Researcher: The target is a PaaI family thioesterase from Eubacteriales, with this sequence: MDYNELAKQRNEQNHFARYIGIVTTKIEKGYAEAVLTVKPEHMNAMNIVHGGCIYTLADVATGSAAASLCSQAVTTSGEYHYLYSAKNTKQLKAYSKCIKNGKNVLLFDVEIKSDDDNIIGKGTFTCYRLQ

The starting minibinder is: SKEEELEKYVEKIKTDVEKAKTLKEVEDLLYKYEQNVNKAFDLAKGKYKNIGEVYDEMLKIYKKLDKIKDVEEAKKLLEDGLLKILGVQ

The predicted pose of the binder on its target:
Amino acid sequence: MDYNELAKQRNEQNHFARYIGIVTTKIEKGYAEAVLTVKPEHMNAMNIVHGGCIYTLADVATGSAAASLCSQAVTTSGEYHYLYSAKNTKQLKAYSKCIKNGKNVLLFDVEIKSDDDNIIGKGTFTCYRLQ
Amino acid sequence: SKEEELEKYVEKIKTDVEKAKTLKEVEDLLYKYEQNVNKAFDLAKGKYKNIGEVYDEMLKIYKKLDKIKDVEEAKKLLEDGLLKILGVQ
């Protein structure tokens, strides 16, 4: 599988990720990385990167990792823990790794870091294979 | 051809940079090209292992731009950086 072509397809076809500004940067079998360049539009009322934006970054990276394992999957649950505020951050990077590649259920660990290598948070996502 | 696409993209970069009048506009241009990173990756013809390496080079440009207060200096930095990514000097 050409994972660079898959990453390009993810970047072209994930319309909400494009709207937010999230880019899938690397895909390997059961693994993906995605980045977000932080803009003012991503901030919450406290001028910290919005928790929902961070969650979306984790979800997009997971979707890209899942795309390396099956043609169609949907997220059935997602859990994310906000461990450090993304303040004065230029870039956030998500790393998603498949930890269970089941017949029907896929399980992923995700971690988000700032461009200063601070761990912003961690999560676990479950996806279900369709057809 | 791919060579014609590269020349067209280079001219687009030069035209966009020429039009920028403020530091904010230069920053917004970099963001625009970051959002079109697939194209830069394709036109760099195997220079990079993945899209992330191109994005890393663009991040370096972004961090340098953050330290510049002169608009013409910022425009030159952006243009030179993008052309270097494409392998065009």

Modeller: Every structure and outcome here reflects a computed picture of the interface, rather than a laboratory measurement.

Researcher: The first trial is I51T, in the binder's third helix. What happens?

Modeller: Computed binding goes down sharply. In the starting design, Ile51 rests against the target's Ala7, Lys8 and Thr25. With threonine there, the binder cannot be placed reliably, so there are no new contacts to compare. Threonine is smaller and more polar, which suggests that this spot needs the nonpolar shape of isoleucine. The starting design remains the incumbent, the best so far, on which the next edit is made.

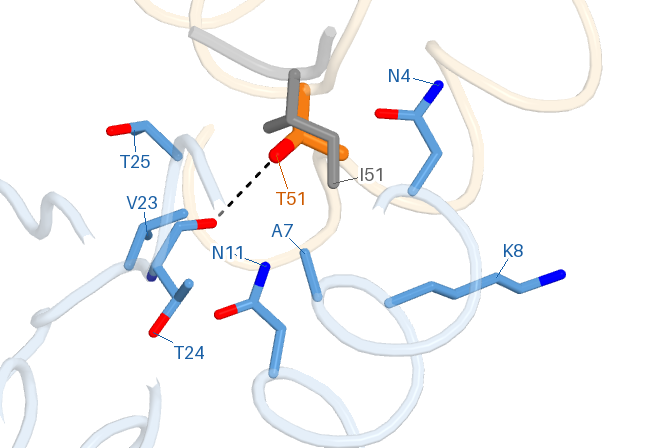
I51T near target Ala7, Lys8 and Thr25, with the old side chain in gray, the new one in orange and target residues in blue. These views use one predicted model apiece and draw its polar contacts as dashes; only those that persist from model to model count as bonds in the text.

Researcher: What about N38I, in the binder's second helix?

Modeller: That design is predicted to bind more weakly, and it is set aside. Asn38 lies against target Lys8 and hydrogen-bonds to its backbone and to target Asn11. Isoleucine touches both residues, but its side chain cannot form hydrogen bonds, a likely reason for the decline. Binder Gln35, Asp42 and Ile51 also lose their packing against target Gly21, Lys8 and Ala7, respectively.

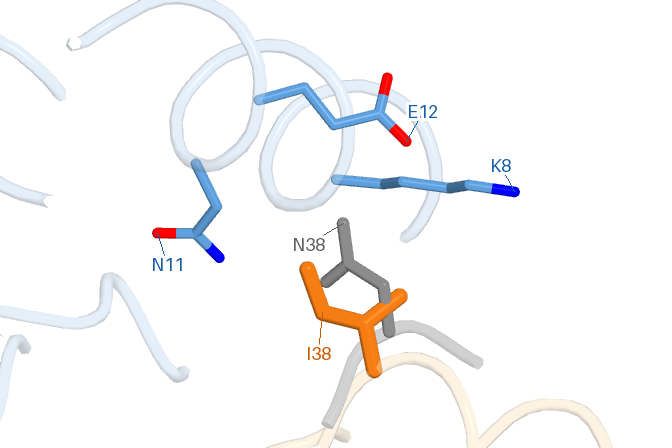
N38I beside target Lys8, Asn11 and Glu12.

Researcher: And N38G, at the same position?

Modeller: The predicted effect is negative, so Asn38 stays. Glycine only grazes target Lys8 and keeps none of asparagine's hydrogen bonds, while binder Ile51 comes away from target Thr25. New hydrogen bonds, from binder Tyr31 to the backbone of target Ile20 and from the backbone of binder Gln35 to target Arg18, apparently fail to compensate.

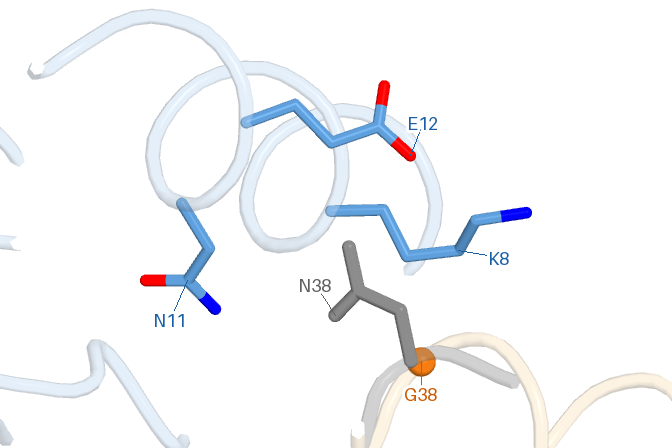
N38G with target Lys8, Asn11 and Glu12.

Researcher: How does Y31S fare, earlier in that helix?

Modeller: It is expected to reduce affinity and is not kept. Tyr31 lies across the target's Thr37 and Lys39. Serine instead hydrogen-bonds to that lysine, which also gains a salt bridge with binder Glu34. Meanwhile, binder Gln35 and Asp42 stop packing against target Gly21 and Lys8, respectively. The broad surface of the ring seems to be worth more than the new polar links.

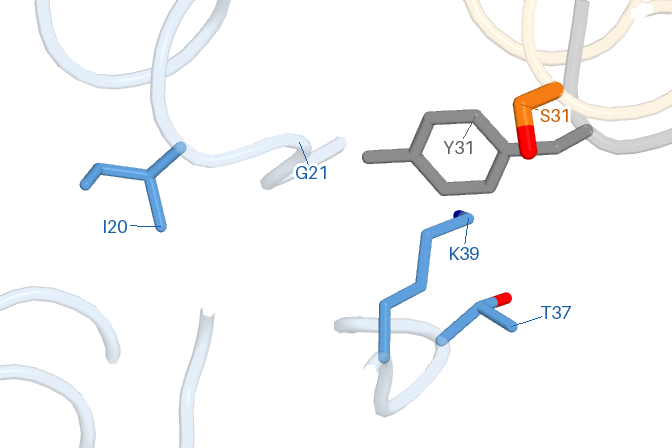
Y31S near target Ile20, Gly21, Thr37 and Lys39.

Researcher: Next is K49R, in the loop between the binder's second and third helices.

Modeller: Computed binding is essentially unchanged, and the incumbent stands. Lysine and arginine both hydrogen-bond to target Asn4 through their backbone. That probably explains why exchanging one long, positive side chain for another matters so little.

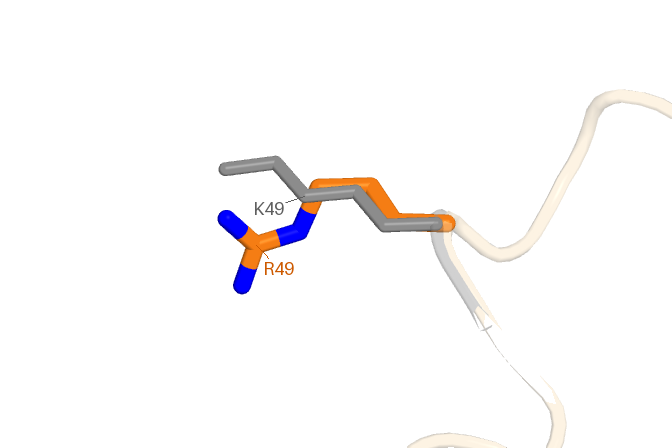
K49R, with no target residue close enough to be drawn.

Researcher: What does D42V do, in the second helix?

Modeller: It is predicted to diminish binding greatly, so Asp42 is retained. The aspartate sits against target Lys8 and forms a salt bridge with it, although it also lies near the negative charge of target Glu5. Valine still touches the lysine but cannot pair with its charge, and binder Gln35 loses contact with target Gly21. The salt bridge appears to outweigh any repulsion from the glutamate.

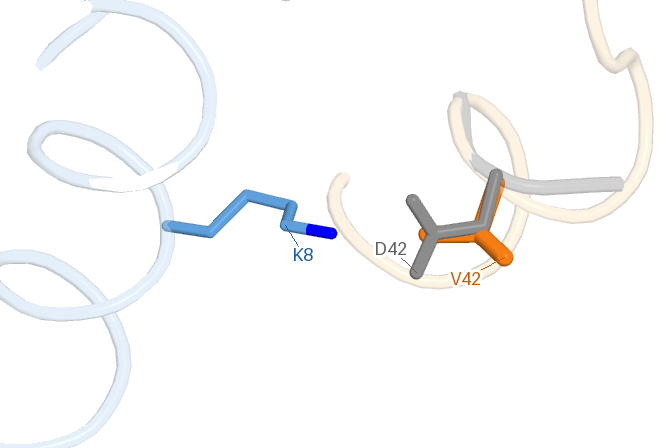
D42V beside target Lys8.

Researcher: Staying in that helix, what about Q35I?

Modeller: Computed binding goes up, and this design becomes the incumbent. Like glutamine, Ile35 rests on target Gly21. Its backbone now also hydrogen-bonds to target Arg18, and neighboring binder Asn36 bonds to the same arginine. Glycine leaves its backbone exposed, and a compact nonpolar side chain may settle well on that surface, helping the nearby polar groups to meet.

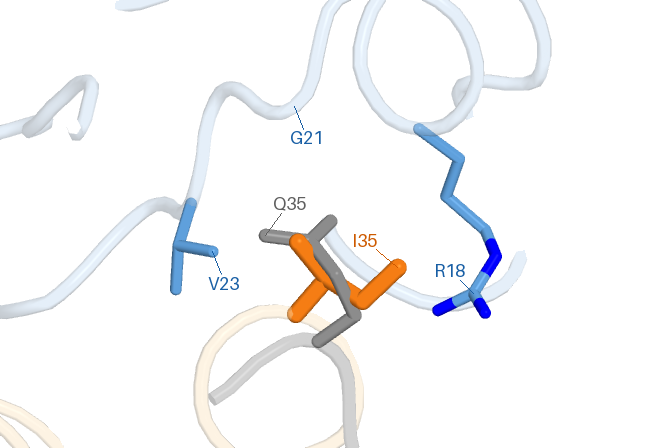
Q35I near target Arg18, Gly21 and Val23.

Researcher: With Ile35 in place, how does L59S turn out, in the third helix?

Modeller: The design is predicted to bind more tightly, so the incumbent now carries both Q35I and L59S. Leu59 leans on target Gln91, whereas serine hydrogen-bonds to it. A small hydroxyl-bearing side chain plausibly suits that polar partner better than a hydrocarbon does. The improvement comes even though binder Tyr62 loses its contact with target Lys90.

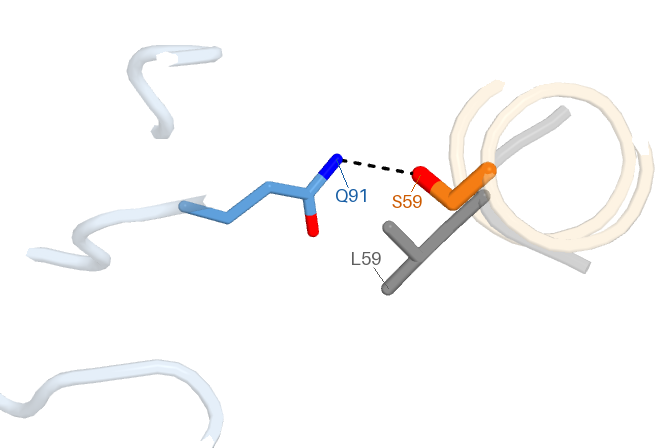
L59S beside target Gln91.

Researcher: Binder position 35 comes up again with I35W. What is the result?

Modeller: The predicted effect is negative, and Ile35 stays. Where isoleucine covers target Gly21, tryptophan lies against target Arg18 and hydrogen-bonds to its backbone. Binder Asn36 loses its bond to that arginine, and a salt bridge between binder Asp28 and target Lys39 disappears, although binder Tyr55 gains a bond to the backbone of target Thr37. The large ring may disturb more than it adds.

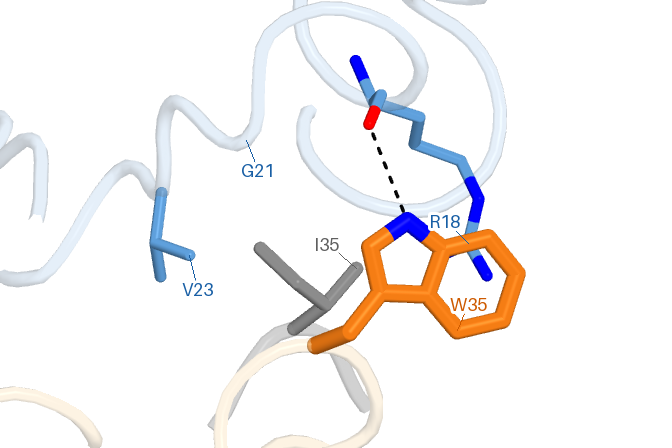
I35W with target Arg18, Gly21 and Val23.

Researcher: What happens with G52Q, early in the third helix?

Modeller: Computed binding goes down, leaving the incumbent as it is. Gly52 makes a backbone-to-backbone hydrogen bond with target Thr25. Glutamine preserves it, adds packing there, and forms further hydrogen bonds to target Thr25 and Lys93. However, binder Asn38 loses a hydrogen bond to target Glu12, and binder Tyr55 parts from target Val23. Adding a side chain where the backbones come so close may shift the rest of the interface.

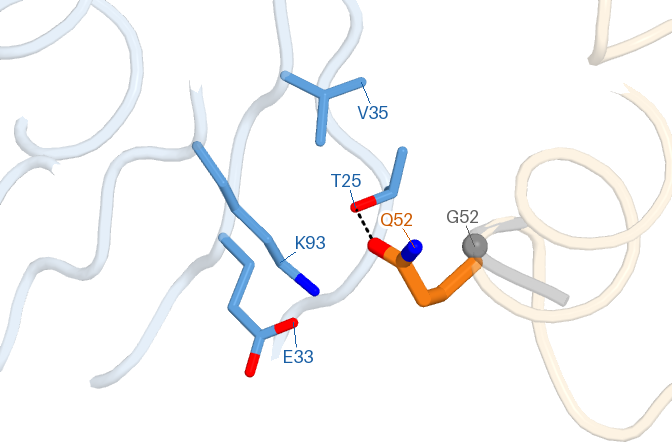
G52Q among target Thr25, Glu33, Val35 and Lys93.

Researcher: And N36Y, in the second helix?

Modeller: This edit is expected to reduce affinity, so it is dropped. Asn36 hydrogen-bonds to target Arg18, while tyrosine merely rests against it. The arginine is a good hydrogen-bond donor and seems better served here by a small acceptor than by an aromatic surface.

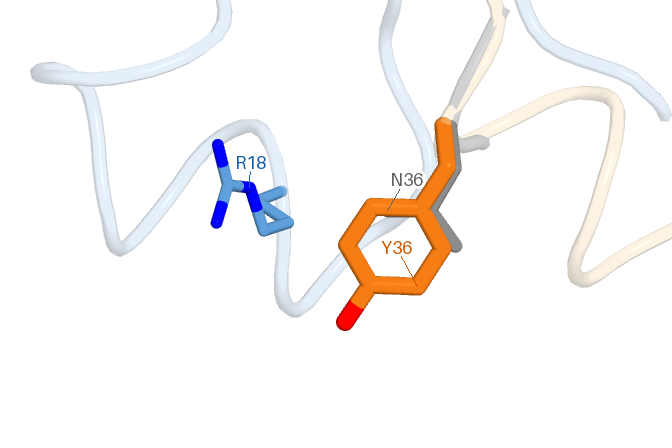
N36Y beside target Arg18.

Researcher: How does N38S compare with the incumbent?

Modeller: It is predicted to bind about equally well, and Asn38 is retained. In the incumbent, that asparagine hydrogen-bonds to the target's Asn11, Glu12 and Lys8 backbone. Serine keeps the bond to target Asn11 and the packing against Lys8. Elsewhere, binder Tyr55 gains a bond to the backbone of target Thr37, and binder Asp42 is no longer close to target Glu5, which may offset the losses. Since isoleucine and glycine both lack the bond to target Asn11, it may be the important one.

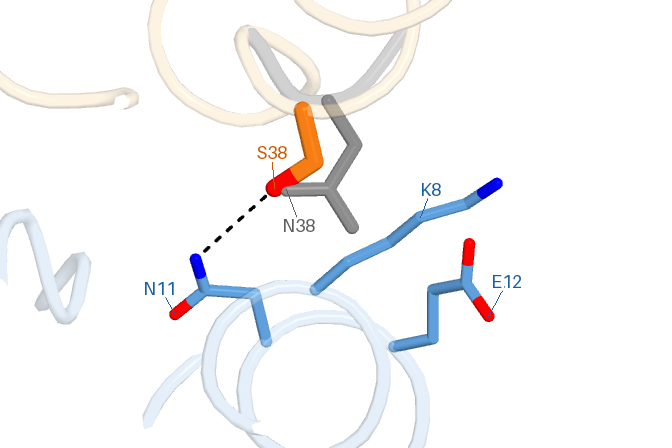
N38S near target Lys8, Asn11 and Glu12.

Researcher: One turn along the helix is F41M. What does it do?

Modeller: Computed binding falls steeply, and the edit is discarded. Phe41 sits against target Asn4 and Lys8 in the incumbent, but methionine finds no lasting contact with the target. A rigid, flat ring probably covers this stretch of target helix in a way that a flexible chain cannot. Binder Asp42 is again clear of target Glu5, but that does not rescue the design.

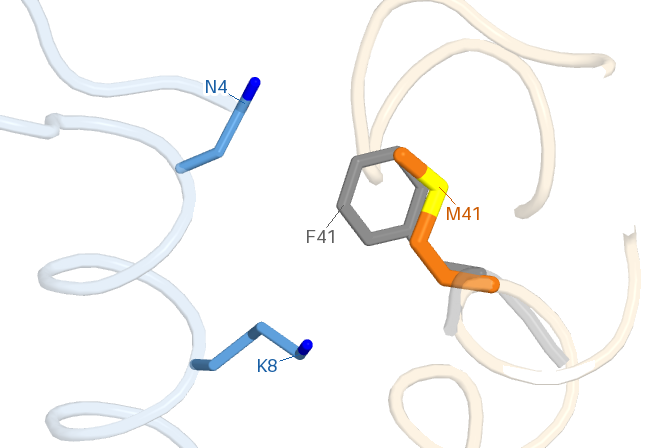
F41M with target Asn4 and Lys8.

Researcher: What about Y55A, in the third helix?

Modeller: That design is predicted to bind far more weakly, so Tyr55 stays. The tyrosine spreads over the target's strand residues Val23, Thr25 and Val35 and hydrogen-bonds to target Thr37. Alanine scarcely reaches target Thr25. Losing both the nonpolar cover and the polar link is the likely cause, and renewed contact between binder Tyr62 and target Lys90 does not make up for it.

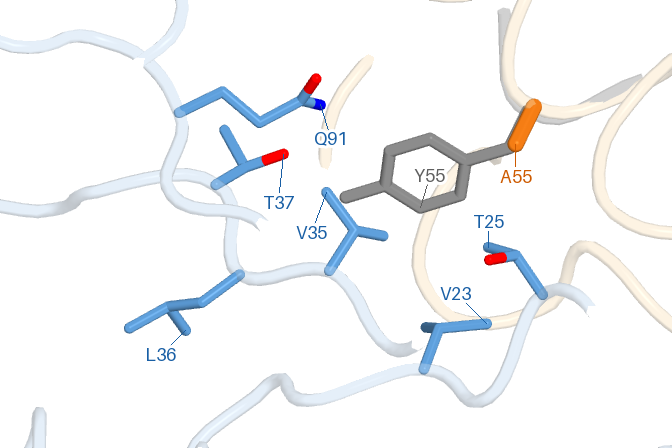
Y55A facing target Val23, Thr25, Val35 and Thr37.

Researcher: Back at binder position 51, how does I51F fare?

Modeller: The predicted effect is strongly negative, and the incumbent holds. Phenylalanine touches the same target residues as isoleucine: Ala7, Lys8 and Thr25. Elsewhere, binder Tyr62 loses contact with target Thr37, and binder Asp42 is no longer near target Glu5. These changes do not readily explain so large a drop. Taken with the threonine result, it suggests a site that is particular about size and shape.

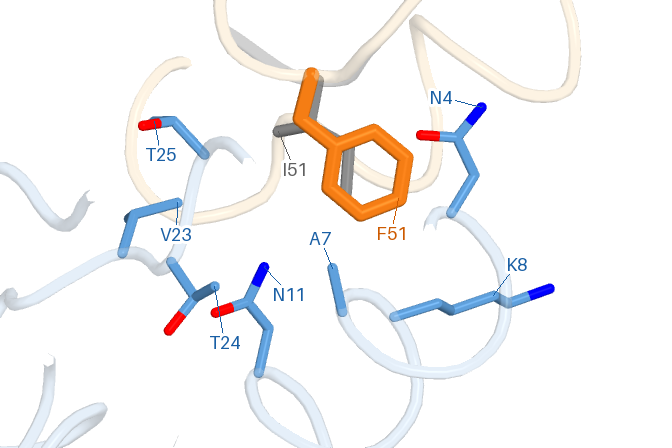
I51F among target Ala7, Lys8, Val23 and Thr25.

Researcher: Next is Y62M, farther along the third helix.

Modeller: It is predicted to boost binding, and it joins Q35I and L59S in the incumbent. Tyr62 lies against target Thr37, while methionine only brushes it, so the contacts do not account for the gain. Perhaps a slimmer side chain lets the surrounding interface settle more comfortably, but that is conjecture.

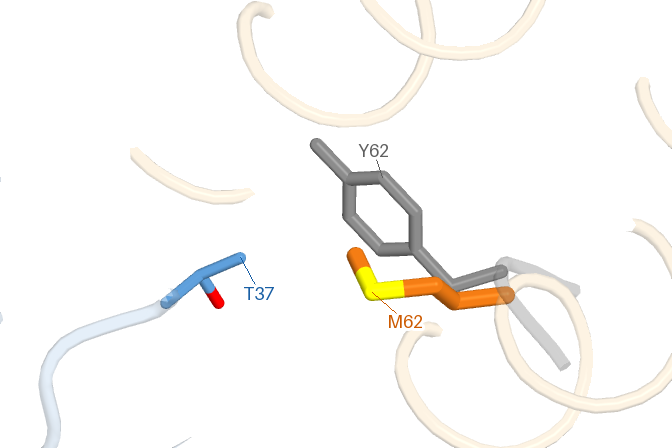
Y62M beside target Thr37.

Researcher: What is the outcome of L43I, in the second helix?

Modeller: It is expected to reduce affinity substantially, so Leu43 remains. Neither side chain has a persistent contact with the target, yet binder Ile51 loses its packing against target Thr25. The effect is presumably indirect. Isoleucine branches closer to the backbone than leucine and could alter how the binder's helices fit together.

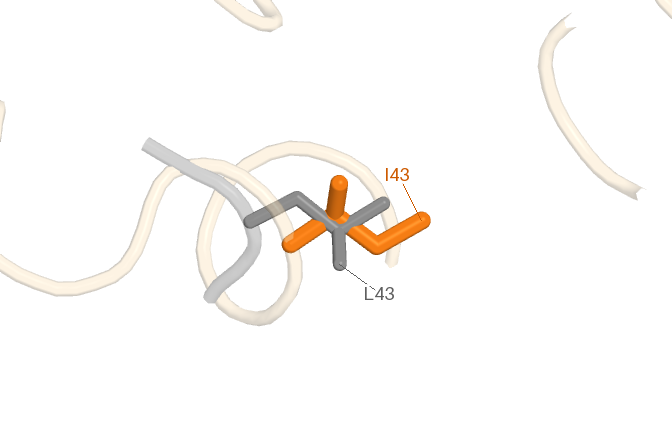
L43I, with no target residue near enough to be shown.

Researcher: And D66Y, in the third helix?

Modeller: The predicted effect is neutral, and the incumbent keeps Asp66. The aspartate both touches target Lys90 and forms a salt bridge with it, whereas tyrosine keeps only the packing. Either this charge pair contributes little, or a ring lying along the lysine's hydrocarbon chain roughly replaces it.

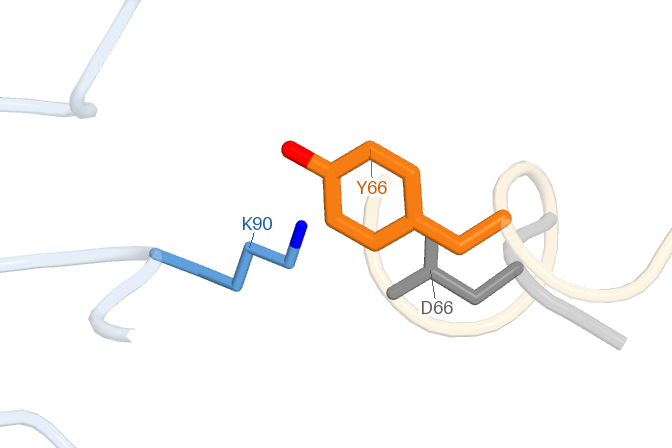
D66Y next to target Lys90.

Researcher: What does E34D do, in the second helix?

Modeller: Computed binding goes down a long way, and the edit is not carried forward. Both glutamate and aspartate hydrogen-bond to target Thr37. Binder Tyr55 even gains a bond to that residue's backbone, and binder Met62 comes to rest on target Gln91, so the contacts leave the loss unexplained. One possibility is that the shorter side chain holds its bond only at the cost of strained geometry.

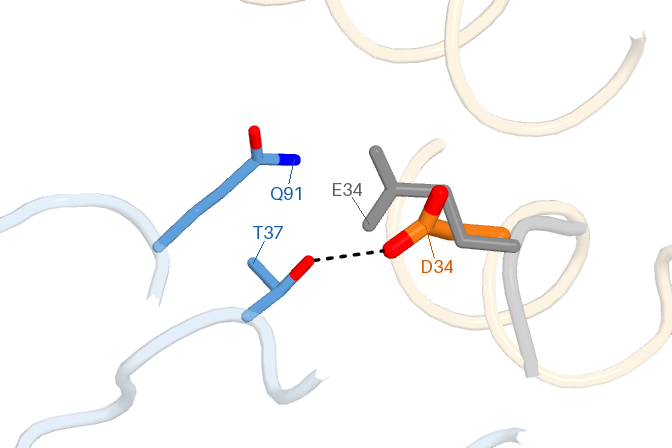
E34D near target Thr37 and Gln91.

Researcher: Which design is best overall?

Modeller: The incumbent carrying Q35I, L59S and Y62M. It is predicted to bind far more tightly than the starting design, and its interface is modelled with confidence. Its sequence is: SKEEELEKYVEKIKTDVEKAKTLKEVEDLLYKYEINVNKAFDLAKGKYKNIGEVYDEMSKIMKKLDKIKDVEEAKKLLEDGLLKILGVQ

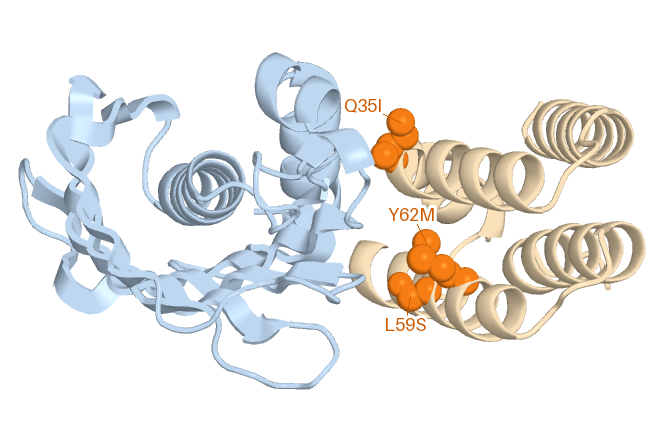
The whole final complex, with the target in pale blue, the binder in pale orange and the side chains that differ from the start as orange spheres.

Researcher: So what does this target want from a binder?

Modeller: The predictions favor a closely fitted nonpolar center. That means binder Ile51 against target Ala7, Lys8 and Thr25, the ring of binder Phe41 by target Asn4, and binder Tyr55 across target Val23, Thr25 and Val35, with a hydrogen bond to Thr37. Acidic side chains appear just as important at binder Asp42, paired with target Lys8, and at binder Glu34, which seems to need its full length for target Thr37.

Around that center, they favor binder Tyr31 over target Thr37 and Lys39, a compact nonpolar Ile35 on target Gly21, and Gly52 where the binder's backbone meets target Thr25. Small hydrogen-bonding side chains suit the polar spots: binder Asn36 for target Arg18, binder Asn38 or Ser38 for target Asn11, and binder Ser59 for target Gln91. Methionine is preferred to tyrosine at binder position 62, for unclear reasons, while position 49 tolerates arginine and position 66 tyrosine.

On the binder, the predictions argue against adding bulk at positions 35, 36, 51 and 52, removing the rings at 31, 41 and 55, or putting threonine at 51. They also disfavor shortening Glu34, losing the hydrogen bonding at 38 or the charge at 42, and exchanging Leu43 for isoleucine, even though that residue makes no lasting contact with the target.